Reading a nanobody interface on a DUF1508 protein

The binder, a nanobody, covers a largely helical surface of a DUF1508 domain-containing protein from Sporocytophaga, along with neighboring loops. All structures and outcomes here come from computer prediction, and none has been tested experimentally.

Target sequence: MEFIPKFQITFNNQFNYRLKSTTGKVILSGQGYISQEACRKGIEQVKASAPYDSRYERKNSLNNNQYYFILRSANGDSLGRSEMYYSHEAREEAIDEVSRTAPFSMVEQYADFIF

Starting binder: QVKLEESGGGSVQAGGSLRLSCAASGHTISDAVMGWFRQVPGKEREGVARIIGDDGSTWYADSVRDRFTISQDNAKNTVYLQMNSLKLEDTAIYYCTLISVDPDDSYEAFTVWGQGTQVTVSS

This is the structural model for those sequences.
Amino acid sequence: MEFIPKFQITFNNQFNYRLKSTTGKVILSGQGYISQEACRKGIEQVKASAPYDSRYERKNSLNNNQYYFILRSANGDSLGRSEMYYSHEAREEAIDEVSRTAPFSMVEQYADFIF
Amino acid sequence: QVKLEESGGGSVQAGGSLRLSCAASGHTISDAVMGWFRQVPGKEREGVARIIGDDGSTWYADSVRDRFTISQDNAKNTVYLQMNSLKLEDTAIYYCTLISVDPDDSYEAFTVWGQGTQVTVSS
């Protein structure tokens, strides 16, 4: 099944977002937020930063052959992080997908909010 | 205040061409990511094309690749969408978008949408 890329806001003691790809895979996750408004502001920061390659901090886990990235704002604040990938190429493909899709991704509607 | 004004929509037969324009005021497009979305009534909006204002790099949805071209004119603070070889499925309301940050407001990020312009493709 092919999905339209979307930000999904969830609540489990804190608000958080996940960016889902066309395959339904989570390609970027935020941190916890104290309010839905703060979470939505975080999503706007993701949209503004994602197109710029310089905003991606490429990292290795201490575990063998694990790669991930952190997306950072213009100010350098952490906006979100990726899953773990088992190759440099898989991480770079995920970066490309976030870069292409985040600016076009709508937020799954909670009741009473239209943007 | 940032505002976007789309124009250039209308009706055209399949195989024809249209050029959409989006004039921005209140923000310089070379400092922004400009884009076009479209929406068929009853369906979700989908991204069509975007251009990064500072280096001019572009991206296109697969459904429009090689038929649509996004471009910018910094002197007019305007972004364009040239739509060639139009198909029935290109019928939609087309929205211009501007995504940027406000350096005077702690780099607060924002997205601005135009009001939309209708494109109708008939056989």

Numbering runs sequentially along each chain, without an antibody scheme. Initially, the binder's CDR1 and CDR2 meet target P51 and Y52, CDR2 also reaches R100 and F104, and CDR3 lies along the helix bearing E44 to A48. Every mutation is in the binder, and each mutant is compared with the template, the best design up to that point.

What does W59F do in CDR2? It is predicted to improve binding, and becomes the template. Phenylalanine rests against target R100 and F104 as tryptophan did, while binder F37 gains contact with target M106. The smaller ring may let the surfaces settle together more comfortably.

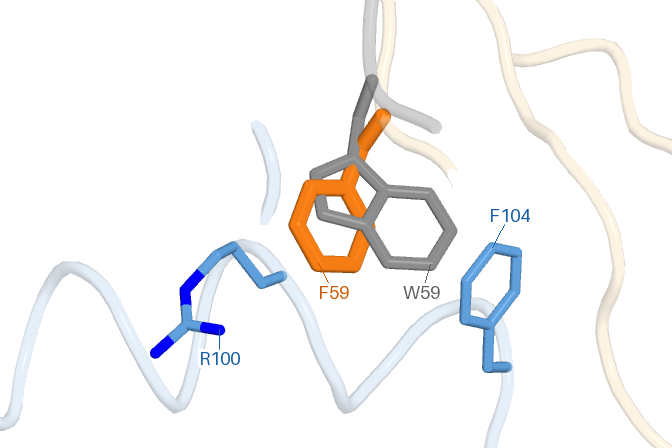
W59F beside target R100 and F104, with the old side chain gray, the new one orange and target residues blue. These views use one predicted model apiece and draw its polar contacts as dashes; some don't hold up in repeat predictions, and the text doesn't count them.

How does F59Y compare? It performs about the same in silico, so F59 stays. Tyrosine keeps the contacts with target R100 and F104, suggesting that the added hydroxyl is tolerated but contributes little.

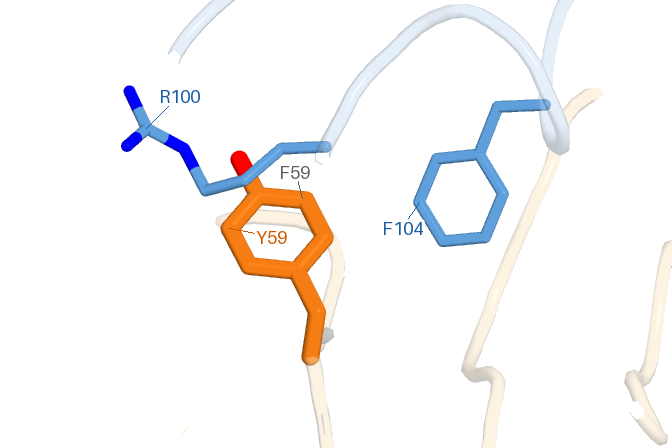
F59Y with target R100 and F104.

What about F59L? Predicted binding is severely impaired. Leucine still touches target R100 and F104, so the partners alone do not explain the loss. A flat aromatic face probably suits arginine and phenylalanine better than a branched aliphatic chain does.

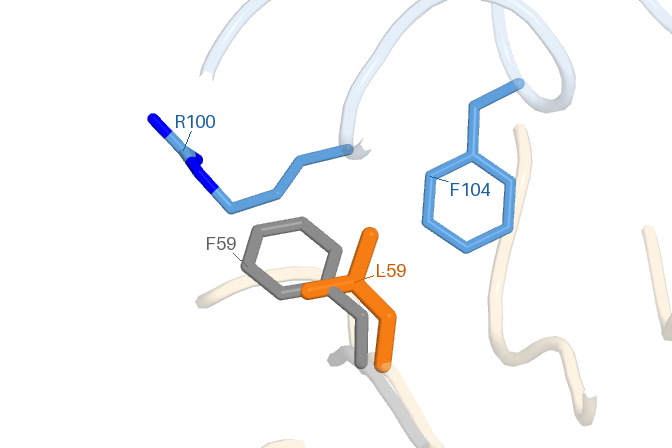
F59L next to target R100 and F104.

What follows from Y107N in CDR3? The mutant is level with the template in silico and is not kept. The backbone hydrogen bond to target Q45 survives, while ring packing against A74 and N75 gives way to a hydrogen bond with N75. One interaction may compensate for the other.

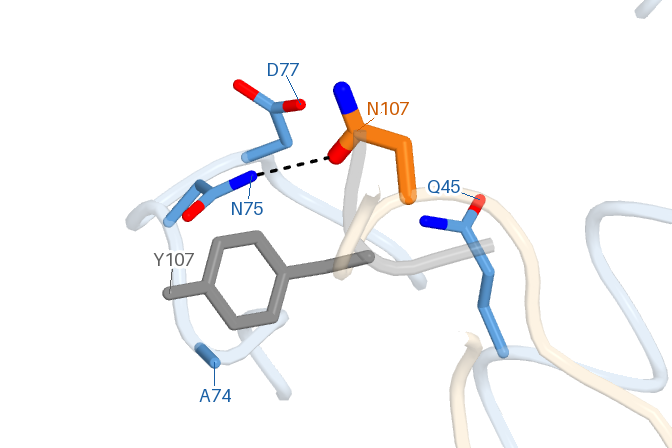
Y107N among target Q45, A74, N75 and D77.

How does R50W fare in CDR2? Predicted binding hardly changes, and arginine remains. Where arginine lay against target F104, tryptophan also reaches R100 and P103, but binder F59 loses its contact with F104. The two rings may compete for the same surface, canceling any gain.

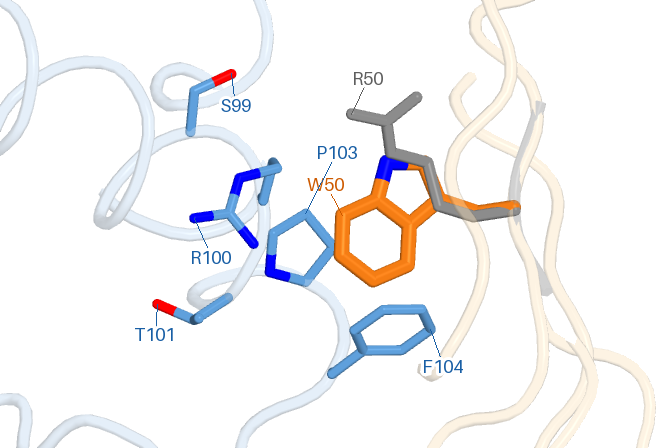
R50W near target R100, P103 and F104.

What is the effect of F110L in CDR3? It underperforms badly in silico. The original phenylalanine only grazes target E44, yet the mutant has no reliably modelled placement on the target. Direct contacts do not account for this; the ring may support the shape of CDR3.

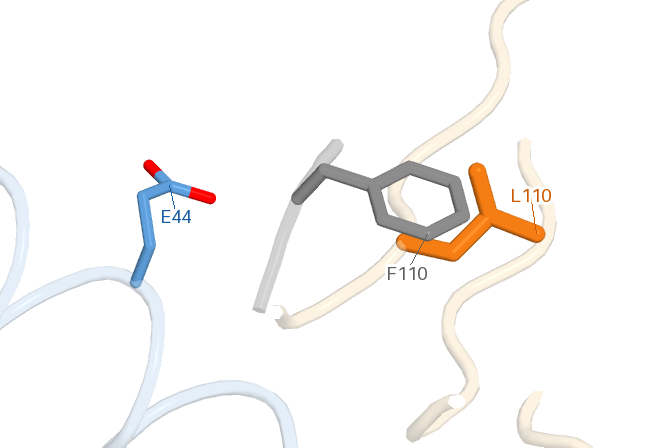
F110L and target E44.

What happens with A109Y, one position earlier? It is predicted to impair binding greatly. Alanine sits against target E44 and Q45, whereas tyrosine yields no trustworthy complex. A methyl group lying close to a helix probably leaves too little room for a ring.

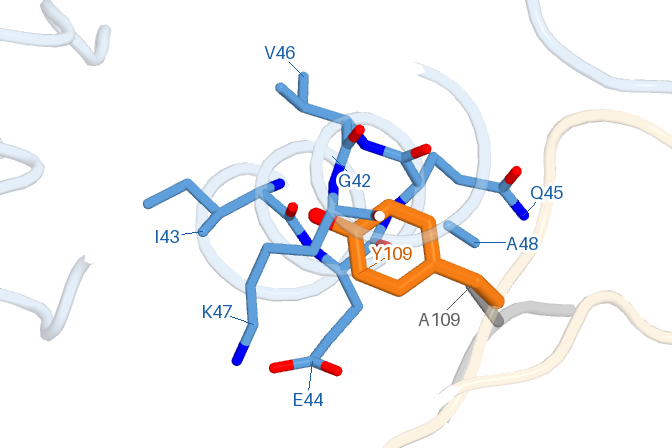
A109Y laid onto the earlier design's pose, by target E44, Q45 and A48.

Where does F110R leave the design? It falls far below the template in silico. Arginine could in principle pair with target E44, which phenylalanine merely brushes, but no dependable binding arrangement emerges. With leucine also faring poorly, the loop seems to need something particular to the ring.

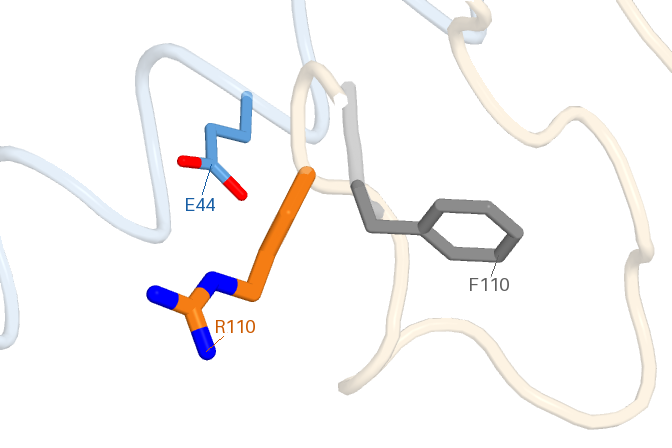
F110R and target E44.

How does the interface respond to I52S in CDR2? Binding is predicted to be much weaker. Isoleucine covers target P51 and Y52, while serine scarcely reaches P51, and binder V33 loses Y52 too. Binder R50 picks up target P103, but that apparently cannot replace the lost nonpolar packing.

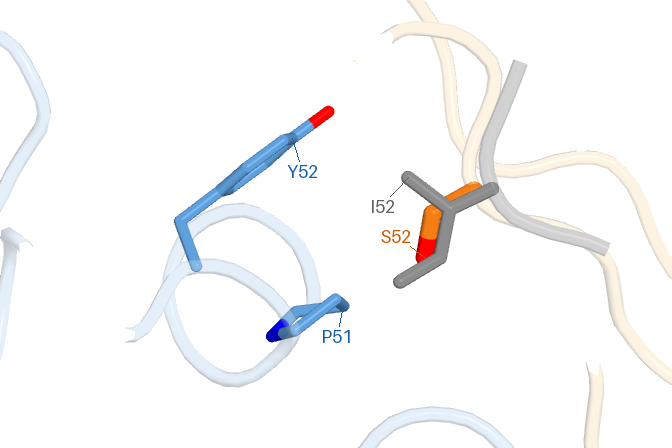
I52S facing target P51 and Y52.

What comes of I99R in CDR3? The mutant underperforms by a wide margin in silico, with no convincing position on the target. Isoleucine nestles against target K47, A48 and P103. Arginine would bring a long, charged chain into that pocket beside a lysine, so crowding and repulsion are both plausible causes.

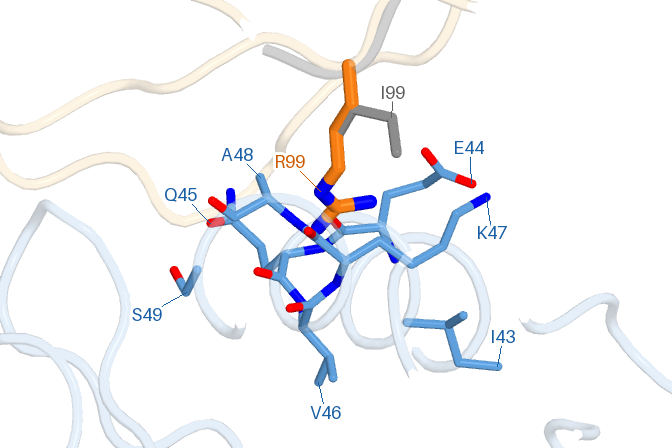
I99R laid onto the earlier design's pose, near target E44, K47 and A48.

What does I52V change? Predicted binding stays about the same, and isoleucine is retained. Valine keeps target Y52 but lets go of P51, while binder R50 gains a hydrogen bond to the backbone of target S99. A shorter branched hydrocarbon seems sufficient here.

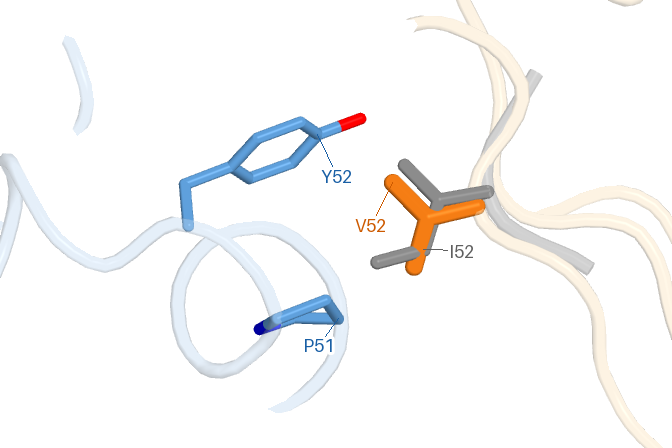
I52V beside target P51 and Y52.

How does A109N perform? It is predicted to impair binding sharply. Alanine's fit against target E44 and Q45 gives way to a complex too uncertain to interpret. Asparagine is much smaller than tyrosine, so the two results together suggest very little spare room.

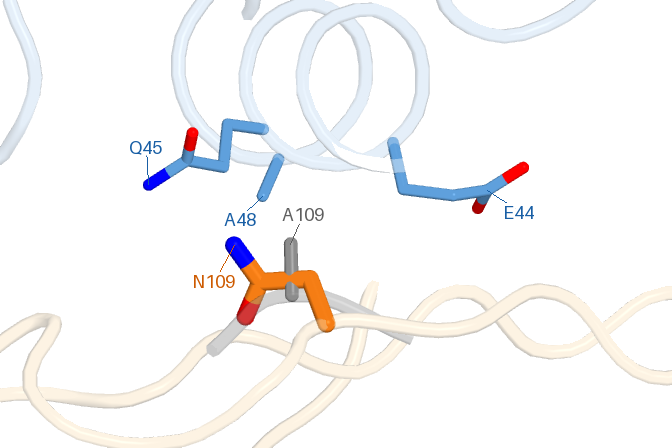
A109N with target E44, Q45 and A48.

What is the result of F59M? In silico, it trails the template by a long way. Like leucine, methionine still meets target R100 and F104. All three aromatic residues do better here than either of these, which points to ring shape mattering beyond simple hydrophobicity.

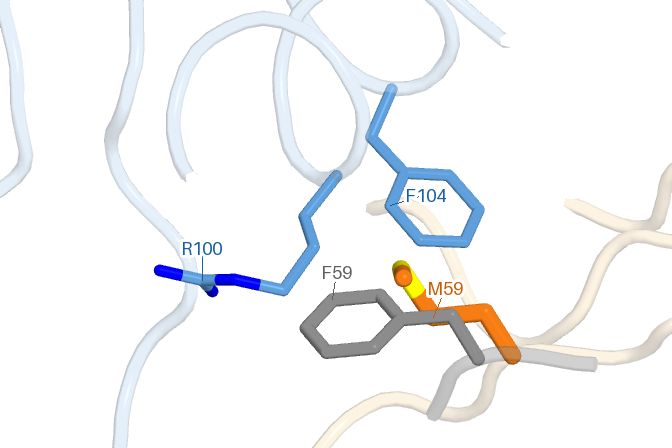
F59M against target R100 and F104.

Where does I52T land? It underperforms in silico. Threonine keeps target Y52 and loses P51, even as binder D54 gains Y52 and binder R50 gains target P103 and a backbone hydrogen bond with S99. Threonine resembles valine with a hydroxyl replacing a methyl, so polarity is the likely cost. Serine, polar and smaller still, fits that trend.

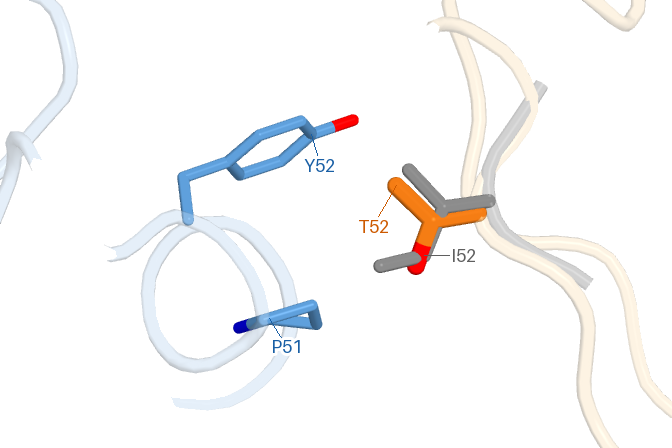
I52T alongside target P51 and Y52.

What does S100P do in CDR3? A large loss of binding is predicted. Serine makes only glancing contact with target A48, and the proline mutant cannot be placed with confidence. Proline restricts the backbone and removes an amide hydrogen, so it may distort the loop next to binder I99.

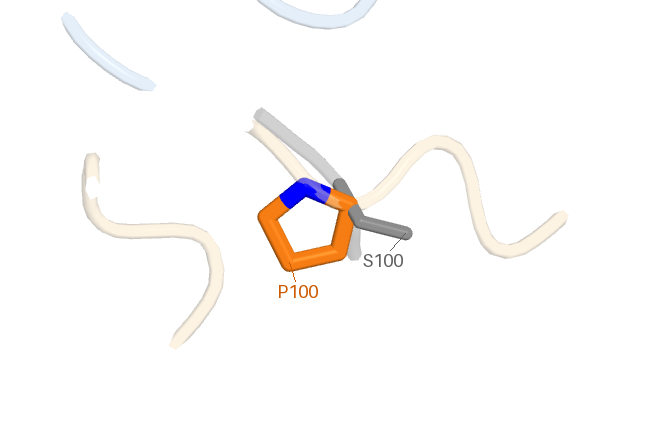
S100P, with no target residue close enough to be drawn.

How does R50T compare? It outperforms the template in silico and takes its place. Threonine touches target F104 as arginine did, and the binder's framework E44 gains contact with target I4. The contacts give no clear cause, though a compact side chain may fit beside F59 more easily than arginine or tryptophan.

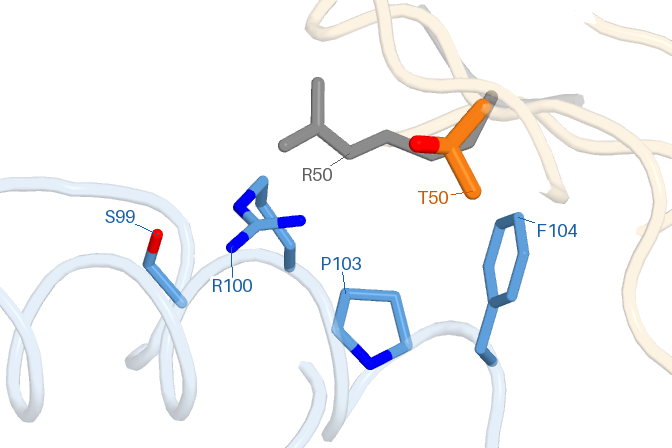
R50T near target S99, R100, P103 and F104.

The best design overall is W59F+R50T, which far outperforms the starting nanobody in silico and has a confidently modelled interface.

Final binder: QVKLEESGGGSVQAGGSLRLSCAASGHTISDAVMGWFRQVPGKEREGVATIIGDDGSTFYADSVRDRFTISQDNAKNTVYLQMNSLKLEDTAIYYCTLISVDPDDSYEAFTVWGQGTQVTVSS

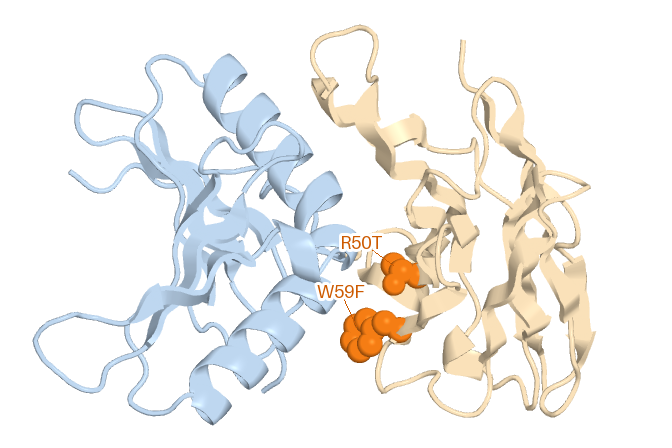
The whole final complex, with the target pale blue, the binder pale orange and the side chains changed from the start as orange spheres.

Against this target, the predictions favor an aromatic ring at binder position 59 over target R100 and F104, best as phenylalanine or tyrosine, with a compact threonine at 50. Target P51 and Y52 call for a branched nonpolar residue at binder 52, either isoleucine or valine. In CDR3, the predictions favor keeping I99 against target K47, A48 and P103, and the small A109 against target E44 and Q45. Binder S100 and F110 are also worth keeping despite their slight contact, while 107 accepts tyrosine or asparagine.

Other modelled contacts were never varied: binder T111 hydrogen-bonds to target E44 and K47, binder E44 forms a salt bridge with target K6, and binder F37, R45 and W113 gather around target M106. The binder substitutions the predictions disfavor are aliphatic chains at 59, small polar residues at 52, arginine at 99, proline at 100, added bulk at 109 and loss of the ring at 110.